# Designing an antibody Fv against a bacterial toxin

Target, a bacterial toxin: MTGPEIEFEWDDAKSDACFEERGFDFEYAAQIFLGPVLQKPDDRKEYGEPRIRAAGLIEGIPFMVVYTVRGTCLRIISARKMHRKEWIKWQN

Starting Fv, with heavy chain (HC) and light chain (LC) each numbered sequentially: VH: QVQLVQSGAEVKKPGASVKVSCKAFGYTFTDYYMHWVRQAPGQGLEWVGWISAGNGETNYAQKFQGRVTMTRDTSISTAYMELSRLRSDDTAVYYCARSPLPFEILDIWGQGTMVTVSS VL: DIQMTQSPSSVSASVGDRVTIACRASESVVVLLNWYQQRPGKAPQLLIYAADNLQSGVPSRFSGSGSGTDFTLTINSLQPEDFATYYCQQGLSSPSTFGGGTKLEIK

Predicted complex (target, then binder):
Amino acid sequence: MTGPEIEFEWDDAKSDACFEERGFDFEYAAQIFLGPVLQKPDDRKEYGEPRIRAAGLIEGIPFMVVYTVRGTCLRIISARKMHRKEWIKWQN
Amino acid sequence: QVQLVQSGAEVKKPGASVKVSCKAFGYTFTDYYMHWVRQAPGQGLEWVGWISAGNGETNYAQKFQGRVTMTRDTSISTAYMELSRLRSDDTAVYYCARSPLPFEILDIWGQGTMVTVSS
Amino acid sequence: DIQMTQSPSSVSASVGDRVTIACRASESVVVLLNWYQQRPGKAPQLLIYAADNLQSGVPSRFSGSGSGTDFTLTINSLQPEDFATYYCQQGLSSPSTFGGGTKLEIK
Repeated sequence: MTGPEIEFEWDDAKSDACFEERGFDFEYAAQIFLGPVLQKPDDRKEYGEPRIRAAGLIEGIPFMVVYTVRGTCLRIISARKMHRKEWIKWQN
Repeated sequence: QVQLVQSGAEVKKPGASVKVSCKAFGYTFTDYYMHWVRQAPGQGLEWVGWISAGNGETNYAQKFQGRVTMTRDTSISTAYMELSRLRSDDTAVYYCARSPLPFEILDIWGQGTMVTVSS
Repeated sequence: DIQMTQSPSSVSASVGDRVTIACRASESVVVLLNWYQQRPGKAPQLLIYAADNLQSGVPSRFSGSGSGTDFTLTINSLQPEDFATYYCQQGLSSPSTFGGGTKLEIK
């Protein structure tokens, strides 16, 4: 569920792999952007395109989404649930 | 045509409150954040906060926490900012500006509302 | 909070000149830096988003560059209508913050 003026994109194979391995796909994970997110740079810059880590909640469950910005399009690179301790540390 | 139209200028005394409205046209109001940004005469831009038009969640700059309340009425596509316990240094033009979720890109701005606080 | 420092605070230039305005963030904003133009007596308008993306309807003489903490707005071949104040703004973390502005005066 994405906003109509913000477009998301991703590698379909990566999203499908996430679904098979973790029980959710990137379309589901994009829901963190419907509410407040806490964002930090992704410190790994080895591959050129800068990345952003965004932490947010989906139905009270914390998720981490890594994405790049391409205009008004967010390209989702990876997504996972966050461990409770990790989520607490992200709040500081 | 996408536009934001704000309520008219206000003159207030210290200690009073002001409520500025911002009506959205030409787009789906509930799909965007509405930001409020102010500009004192001759000064730069200062972020006040945002409200999600869709779910009503708010985020205020710490400087305004406790004095600002942002609300919206989705039935008339209108956002509101109320600032209480006004002081002379609250004299500014108050702008609304929309932002796509989750970005803080302010792509459409209202015309501004002058709020003057004087004794 | 991420503080944004713009330089210069003002610049005077002639029609046809190339003008460069700098914006520096106190910590990395990756590429989430936007530029706005405010003509006298008017609301600000978005020029550049996400460091180097030109907003629809903005003349191609405007360009943006940078990532991390150091960003630049460039105006090639300055025109009379470019007389305005320019602001950078970071969109990575709350609170969203603006630079102090750069007033461009045309000789």

All structures and effects described here are computed predictions, and none has been measured in an experiment.

## 1. What do LC V30L, LC Y49T and LC N53L do together?

Prediction: They are expected to hurt binding badly, so the starting design remains the baseline. In that design, LC V30 in CDR-L1 rests against target P41, P50 and I52, framework residue LC Y49 meets target T72, and LC N53 in CDR-L2 meets target G71. The mutant cannot be placed reliably on the target, and no single substitution can be blamed.

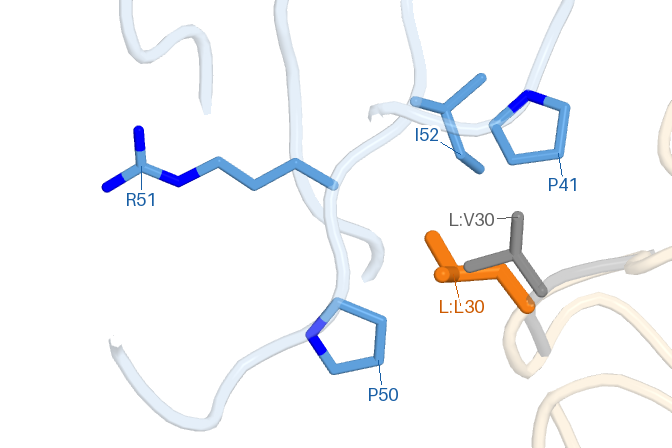
LC V30L, overlaid on the baseline pose, with the old side chain in gray, the new one in orange and target P41, P50, R51 and I52 in blue. Each close-up shows one of several predicted models, with close polar atoms joined by dashes; the text counts only contacts that most of the models share.

## 2. How does a mutant with HC S52N, LC Y49F and LC L92F fare?

Prediction: The predicted effect is positive, and all three substitutions enter the baseline. In CDR-L3, LC F92 keeps the leucine's contacts with target Q39 and P41, adds target K40 and I52, and hydrogen-bonds through its backbone to target Q39. A broad ring plausibly covers these strands better.

LC F49, lacking the tyrosine hydroxyl, touches target P4 as well as T72. HC N52 in CDR-H2 grazes target L34, where serine had no steady contact, and HC Y33 gains a hydrogen bond to the target L34 backbone. The credit cannot be divided among the three.

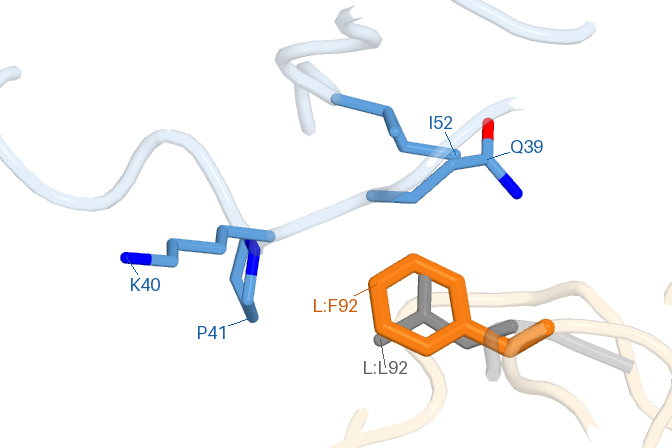
LC L92F beside target Q39, K40, P41 and I52.

## 3. What is the effect of HC Y33G?

Prediction: Binding is expected to stay about the same, and the baseline keeps its tyrosine. Removing this CDR-H1 side chain removes its hydrogen bond to the backbone of target L34. HC N55 gains a bond to the same residue's backbone, which may compensate.

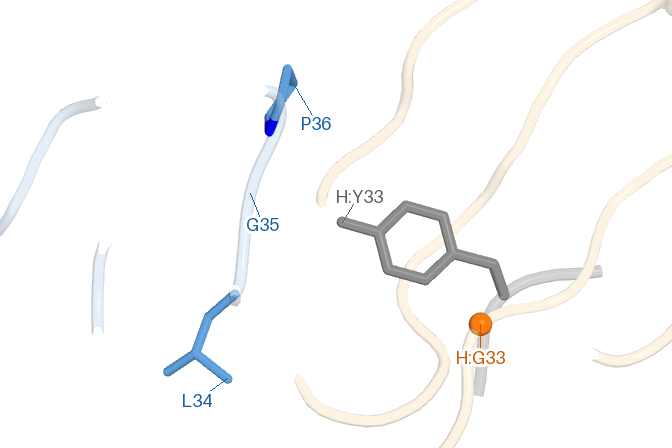
HC Y33G near target L34, G35 and P36.

## 4. What happens with HC F103T?

Prediction: This substitution is predicted to strengthen binding and is carried forward. The CDR-H3 phenylalanine lies against target F33, Q39, Y67 and L74, whereas the smaller threonine touches target I6. Next door, HC P102 gains contact with target F8, while HC Y33 loses its bond to target L34. Less bulk may let the loop settle more comfortably on this hydrophobic patch, even though the ring's own contacts are given up.

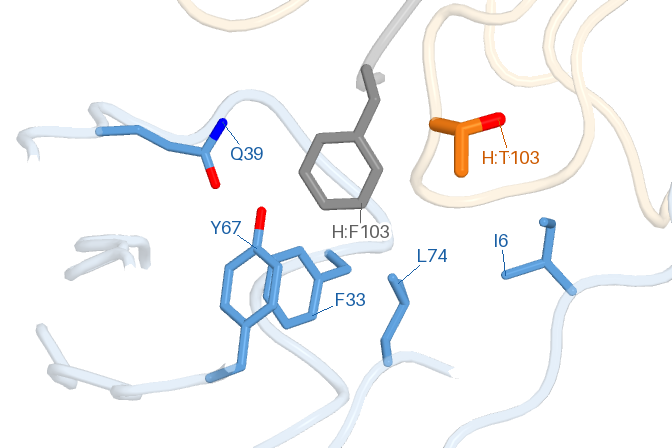
HC F103T among target I6, F33, Q39, Y67 and L74.

## 5. What comes of combining HC N52T, HC P100V and LC F49Y?

Prediction: The predicted effect is strongly negative, and the baseline stands. HC N52 hydrogen-bonds to the target L34 backbone in the baseline, but threonine only brushes that residue. In CDR-H3, HC V100 loses the proline's contact with target I6, and LC Y49 holds target T72 but not P4. HC P102 also parts from target F8, and HC T103 from target I6. A looser hold on the target's N-terminal stretch may explain the drop, though each substitution's share is unknown.

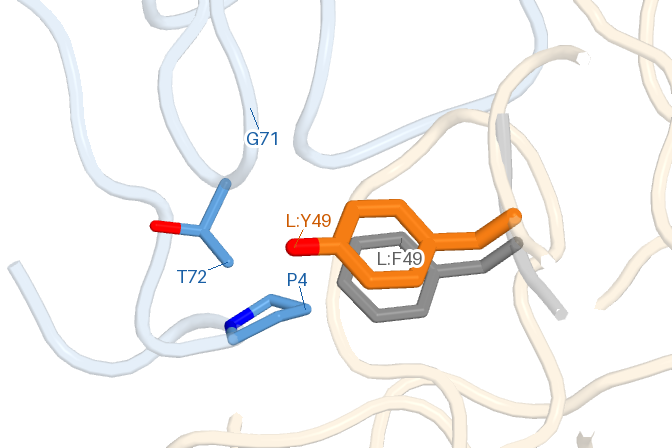
LC F49Y with target P4, G71 and T72.

## 6. How does HC E104F affect binding?

Prediction: It is expected to hurt and is not kept. Neither glutamate nor phenylalanine makes steady target contact from this CDR-H3 position. Elsewhere, HC Y33 loses the hydrogen bond that it makes to the target F33 backbone in the current baseline. Exchanging a charge for a large hydrophobic ring may disturb the neighboring loops indirectly.

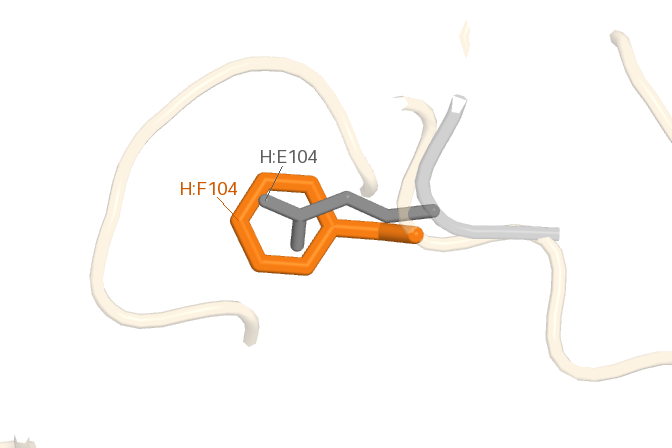
HC E104F, with no target residue near enough to be drawn.

## 7. What does LC F49I do?

Prediction: Binding is predicted to weaken sharply, so phenylalanine stays. Isoleucine still meets target T72 but loses target P4. The heavy chain is affected too: HC Y33 loses its bond to target F33, HC W50 its contact with target G35, and HC P102 its contact with target L74. Hydrophobicity alone seems insufficient at this framework position, where the flat phenyl ring may help seat both chains.

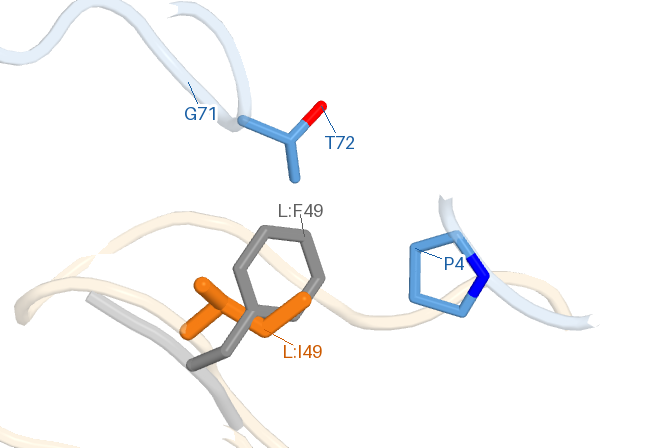
LC F49I next to target P4, G71 and T72.

## 8. How does LC S96T compare with the baseline?

Prediction: Its predicted effect is negative, and serine is retained. The substitution adds only a methyl group in CDR-L3, and neither residue touches the target consistently. The contacts do not explain this result.

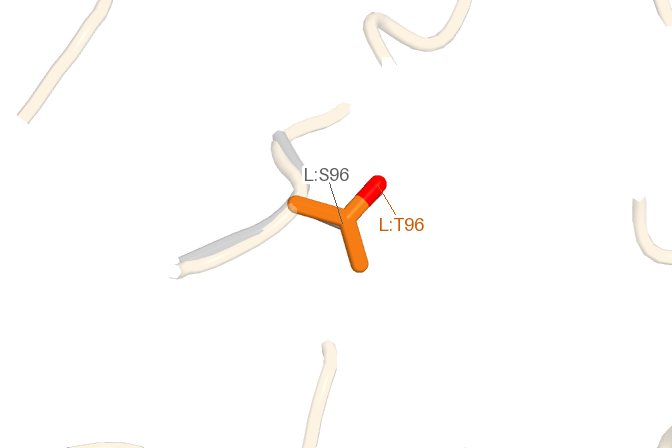
LC S96T, with no target residue close enough to show.

## 9. What follows from HC P102V?

Prediction: Valine is expected to hurt binding, leaving the baseline unchanged. It touches target F8, F33 and L74 just as proline does, but neighboring HC T103 loses target I6. Proline restricts the backbone, so its value may lie in shaping CDR-H3 as well as in offering a nonpolar surface.

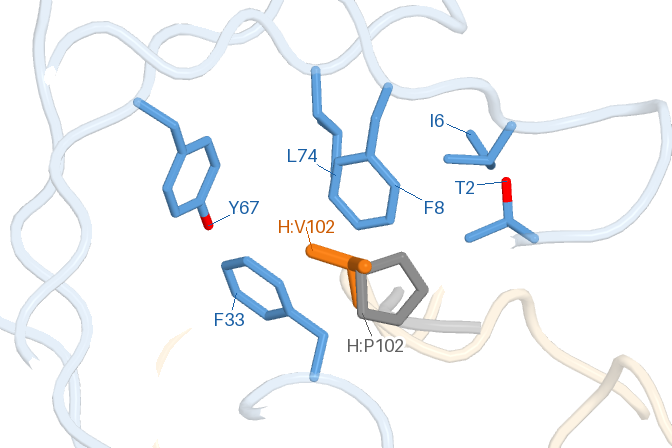
HC P102V facing target I6, F8, F33 and L74.

## 10. What is the outcome for LC V30Y?

Prediction: This mutant is predicted to weaken binding greatly and is set aside. Valine fits against target P41, P50 and I52, while tyrosine yields no dependable model of the complex. A likely reading is that this nonpolar niche has too little room for an aromatic ring.

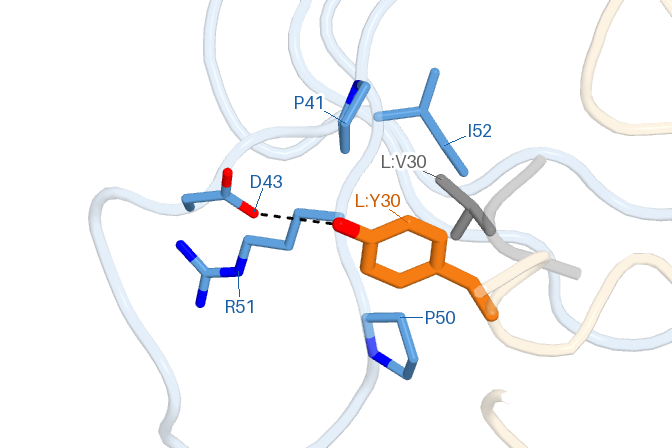
LC V30Y with target P41, D43, P50, R51 and I52.

## 11. What is the joint effect of HC Y33A, LC V31Q and LC N53H?

Prediction: The predicted effect is roughly neutral, and none is adopted. HC A33 gives up the tyrosine's bond to the target F33 backbone. In CDR-L1, LC Q31 only skims target P50 and V69, replacing valine's firmer contact with the latter, but LC L32 picks up target V69. LC H53 meets target G71 as asparagine does. These positions appear tolerant, although opposing effects could be cancelling.

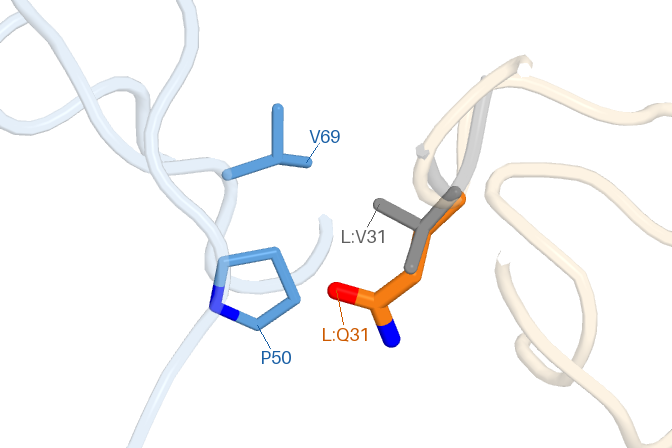
LC V31Q beside target P50 and V69.

## 12. How do HC R98G, HC P102N and LC F92I act together?

Prediction: They are expected to hurt severely, and the baseline holds. Before the change, HC R98 in CDR-H3 grazes target G3, HC P102 sits on target F8, F33 and L74, and LC F92 covers target Q39 to P41 and I52. The mutant has no trustworthy bound arrangement. A more flexible loop base, a polar amide on a hydrophobic patch and the missing ring could each contribute.

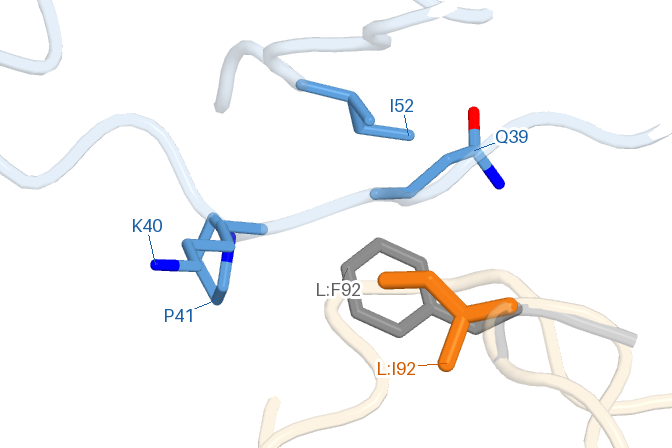
LC F92I, superimposed on the baseline pose, with target Q39, K40, P41 and I52.

## 13. What happens with HC P102R?

Prediction: Arginine is predicted to weaken binding, so proline remains. The new side chain leaves target F8, F33 and L74 and lies against target P36 instead. A long, charged residue probably suits that hydrophobic cluster poorly and, like valine, it lacks proline's backbone constraint.

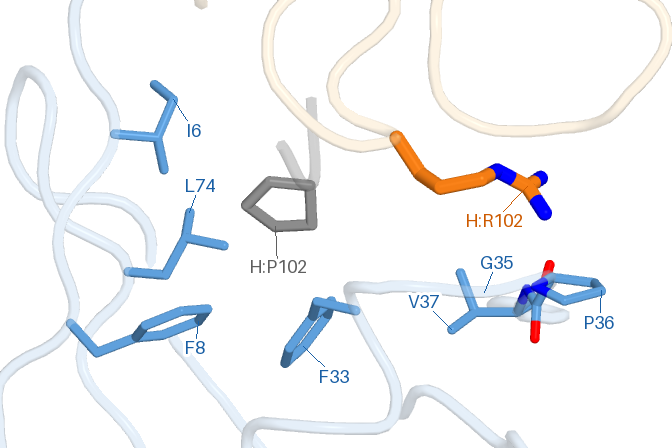
HC P102R near target F8, F33, P36 and L74.

## 14. What do HC W50F, HC N52F and HC N59V do as a set?

Prediction: The predicted effect of these CDR-H2 substitutions is negative, and they are dropped. HC F50 loses the tryptophan's contacts with target G35 and P36. HC F52 leans on target L34 in place of hydrogen-bonding to its backbone, and HC V59 firms up a faint contact with target P36. HC Y33 gains a bond to the target G35 backbone, while HC T103 loses target I6. The new contacts apparently do not repay the losses, but the cause cannot be assigned to one substitution.

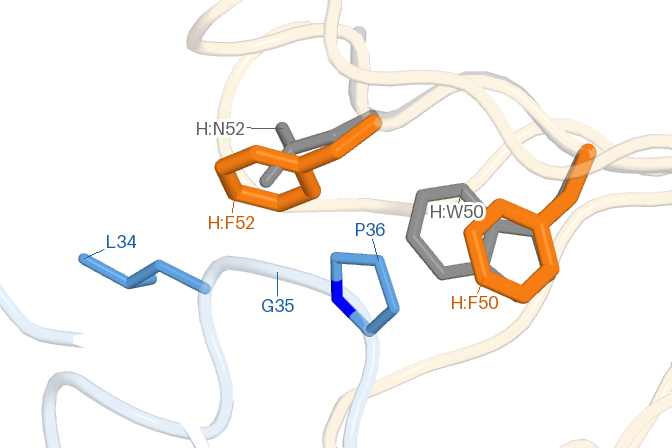
HC W50F and HC N52F alongside target L34, G35 and P36.

## 15. What does LC V30L do on its own?

Prediction: It is expected to hurt a great deal, and valine stays. Valine nestles against target P41, P50 and I52, but with leucine no reliable complex emerges. Since leucine is also hydrophobic, size or shape is the probable problem, as with tyrosine. This substitution could by itself account for the outcome of mutant 1, though that does not clear the other two there.

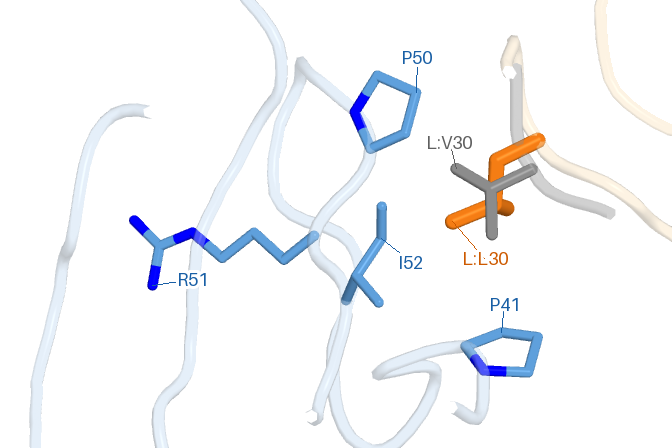
LC V30L with target P41, P50, R51 and I52.

## 16. How does HC E57Q affect binding?

Prediction: It is expected to help, and it joins the baseline. The CDR-H2 glutamate lightly touches target L34 and P36, and glutamine does the same while also brushing target G35. So small a contact change explains little. A neutral amide may be easier than a negative charge to place beside this uncharged stretch.

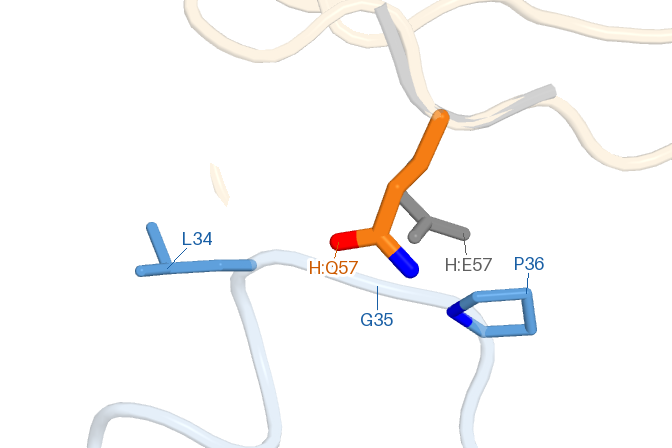
HC E57Q near target L34, G35 and P36.

## 17. What results from HC W50Y, LC Q55L and LC F92V?

Prediction: Together they are predicted to weaken binding drastically, and none is carried forward. In the baseline, HC W50 rests on target G35 and P36, LC Q55 in CDR-L2 hydrogen-bonds to the target T2 backbone, and LC F92 spans target Q39 to P41 and I52. The mutant shrinks both aromatic residues and removes the amide. Its position on the target is uncertain, so these effects cannot be separated.

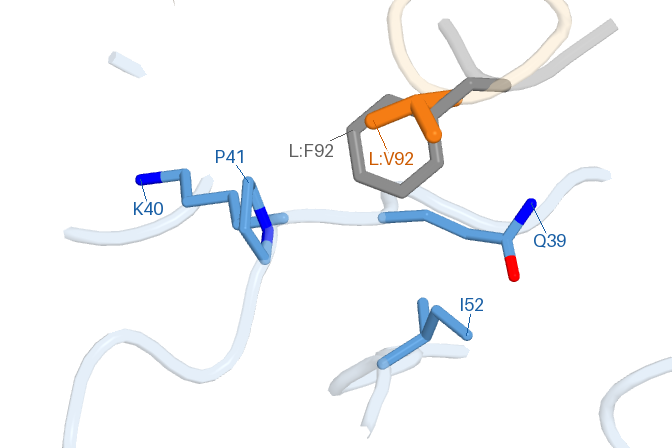
LC F92V beside target Q39, K40, P41 and I52.

## 18. What is the effect of LC F92E?

Prediction: The predicted effect is strongly negative, and the baseline keeps phenylalanine. That residue lies across target Q39, K40, P41 and I52, with a hydrogen bond from its backbone to target Q39, whereas the glutamate mutant finds no convincing placement. Despite the nearby target lysine, the site seems to favor a broad nonpolar surface over a negative charge.

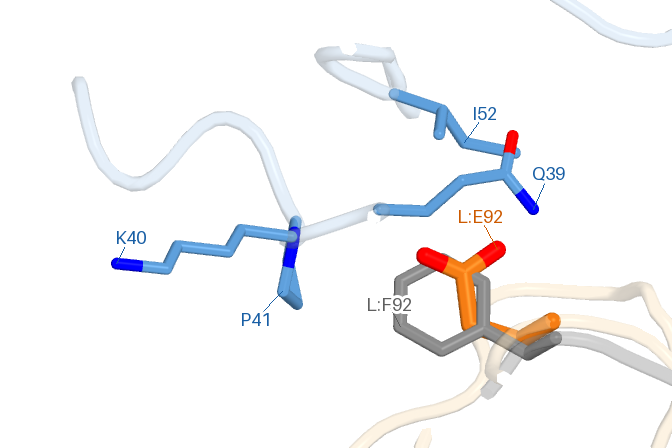
LC F92E, overlaid on the baseline pose, with target Q39, K40, P41 and I52.

## Which design comes out best?

Mutant 16 is the best overall and is predicted to bind far better than the starting design. It carries HC S52N, HC E57Q, HC F103T, LC Y49F and LC L92F.

Its sequence: VH: QVQLVQSGAEVKKPGASVKVSCKAFGYTFTDYYMHWVRQAPGQGLEWVGWINAGNGQTNYAQKFQGRVTMTRDTSISTAYMELSRLRSDDTAVYYCARSPLPTEILDIWGQGTMVTVSS VL: DIQMTQSPSSVSASVGDRVTIACRASESVVVLLNWYQQRPGKAPQLLIFAADNLQSGVPSRFSGSGSGTDFTLTINSLQPEDFATYYCQQGFSSPSTFGGGTKLEIK

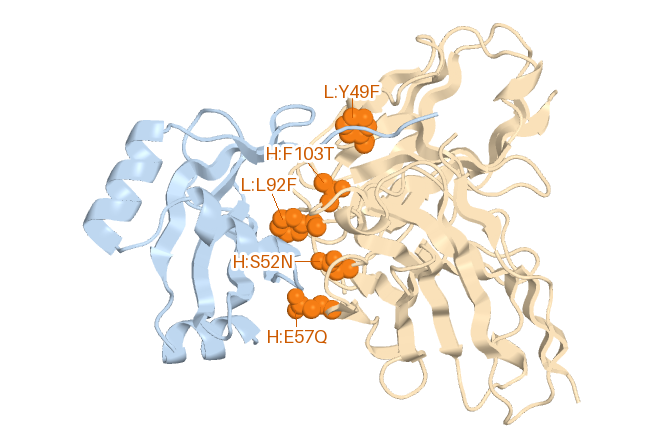
The whole final complex, with the target in pale blue, the binder in pale orange and the side chains that differ from the start as orange spheres.

## What does this target want from a binder?

On the light chain, the predictions favor three closely fitted nonpolar residues: a compact LC V30 against target P41, P50 and I52, an aromatic LC F49 on target P4 and T72, and another ring, LC F92, across target Q39 to P41 and I52.

In CDR-H3, they favor modest side chains, with a rigid HC P102 on target F8, F33 and L74, and HC T103 beside HC P100 on target I6. Along target L34 to P36, they prefer neutral HC Q57 to glutamate. The large ring of HC W50 and the hydrogen-bonding amide of HC N52 also look useful there, though that evidence comes only from combined substitutions. HC Y33 appears dispensable despite its hydrogen bond.

The predictions argue against enlarging LC V30, exchanging the LC F49 ring for isoleucine, putting an acid at LC 92 or replacing HC P102. They also favor leaving HC E104 and LC S96 alone, even though neither makes steady contact with the target.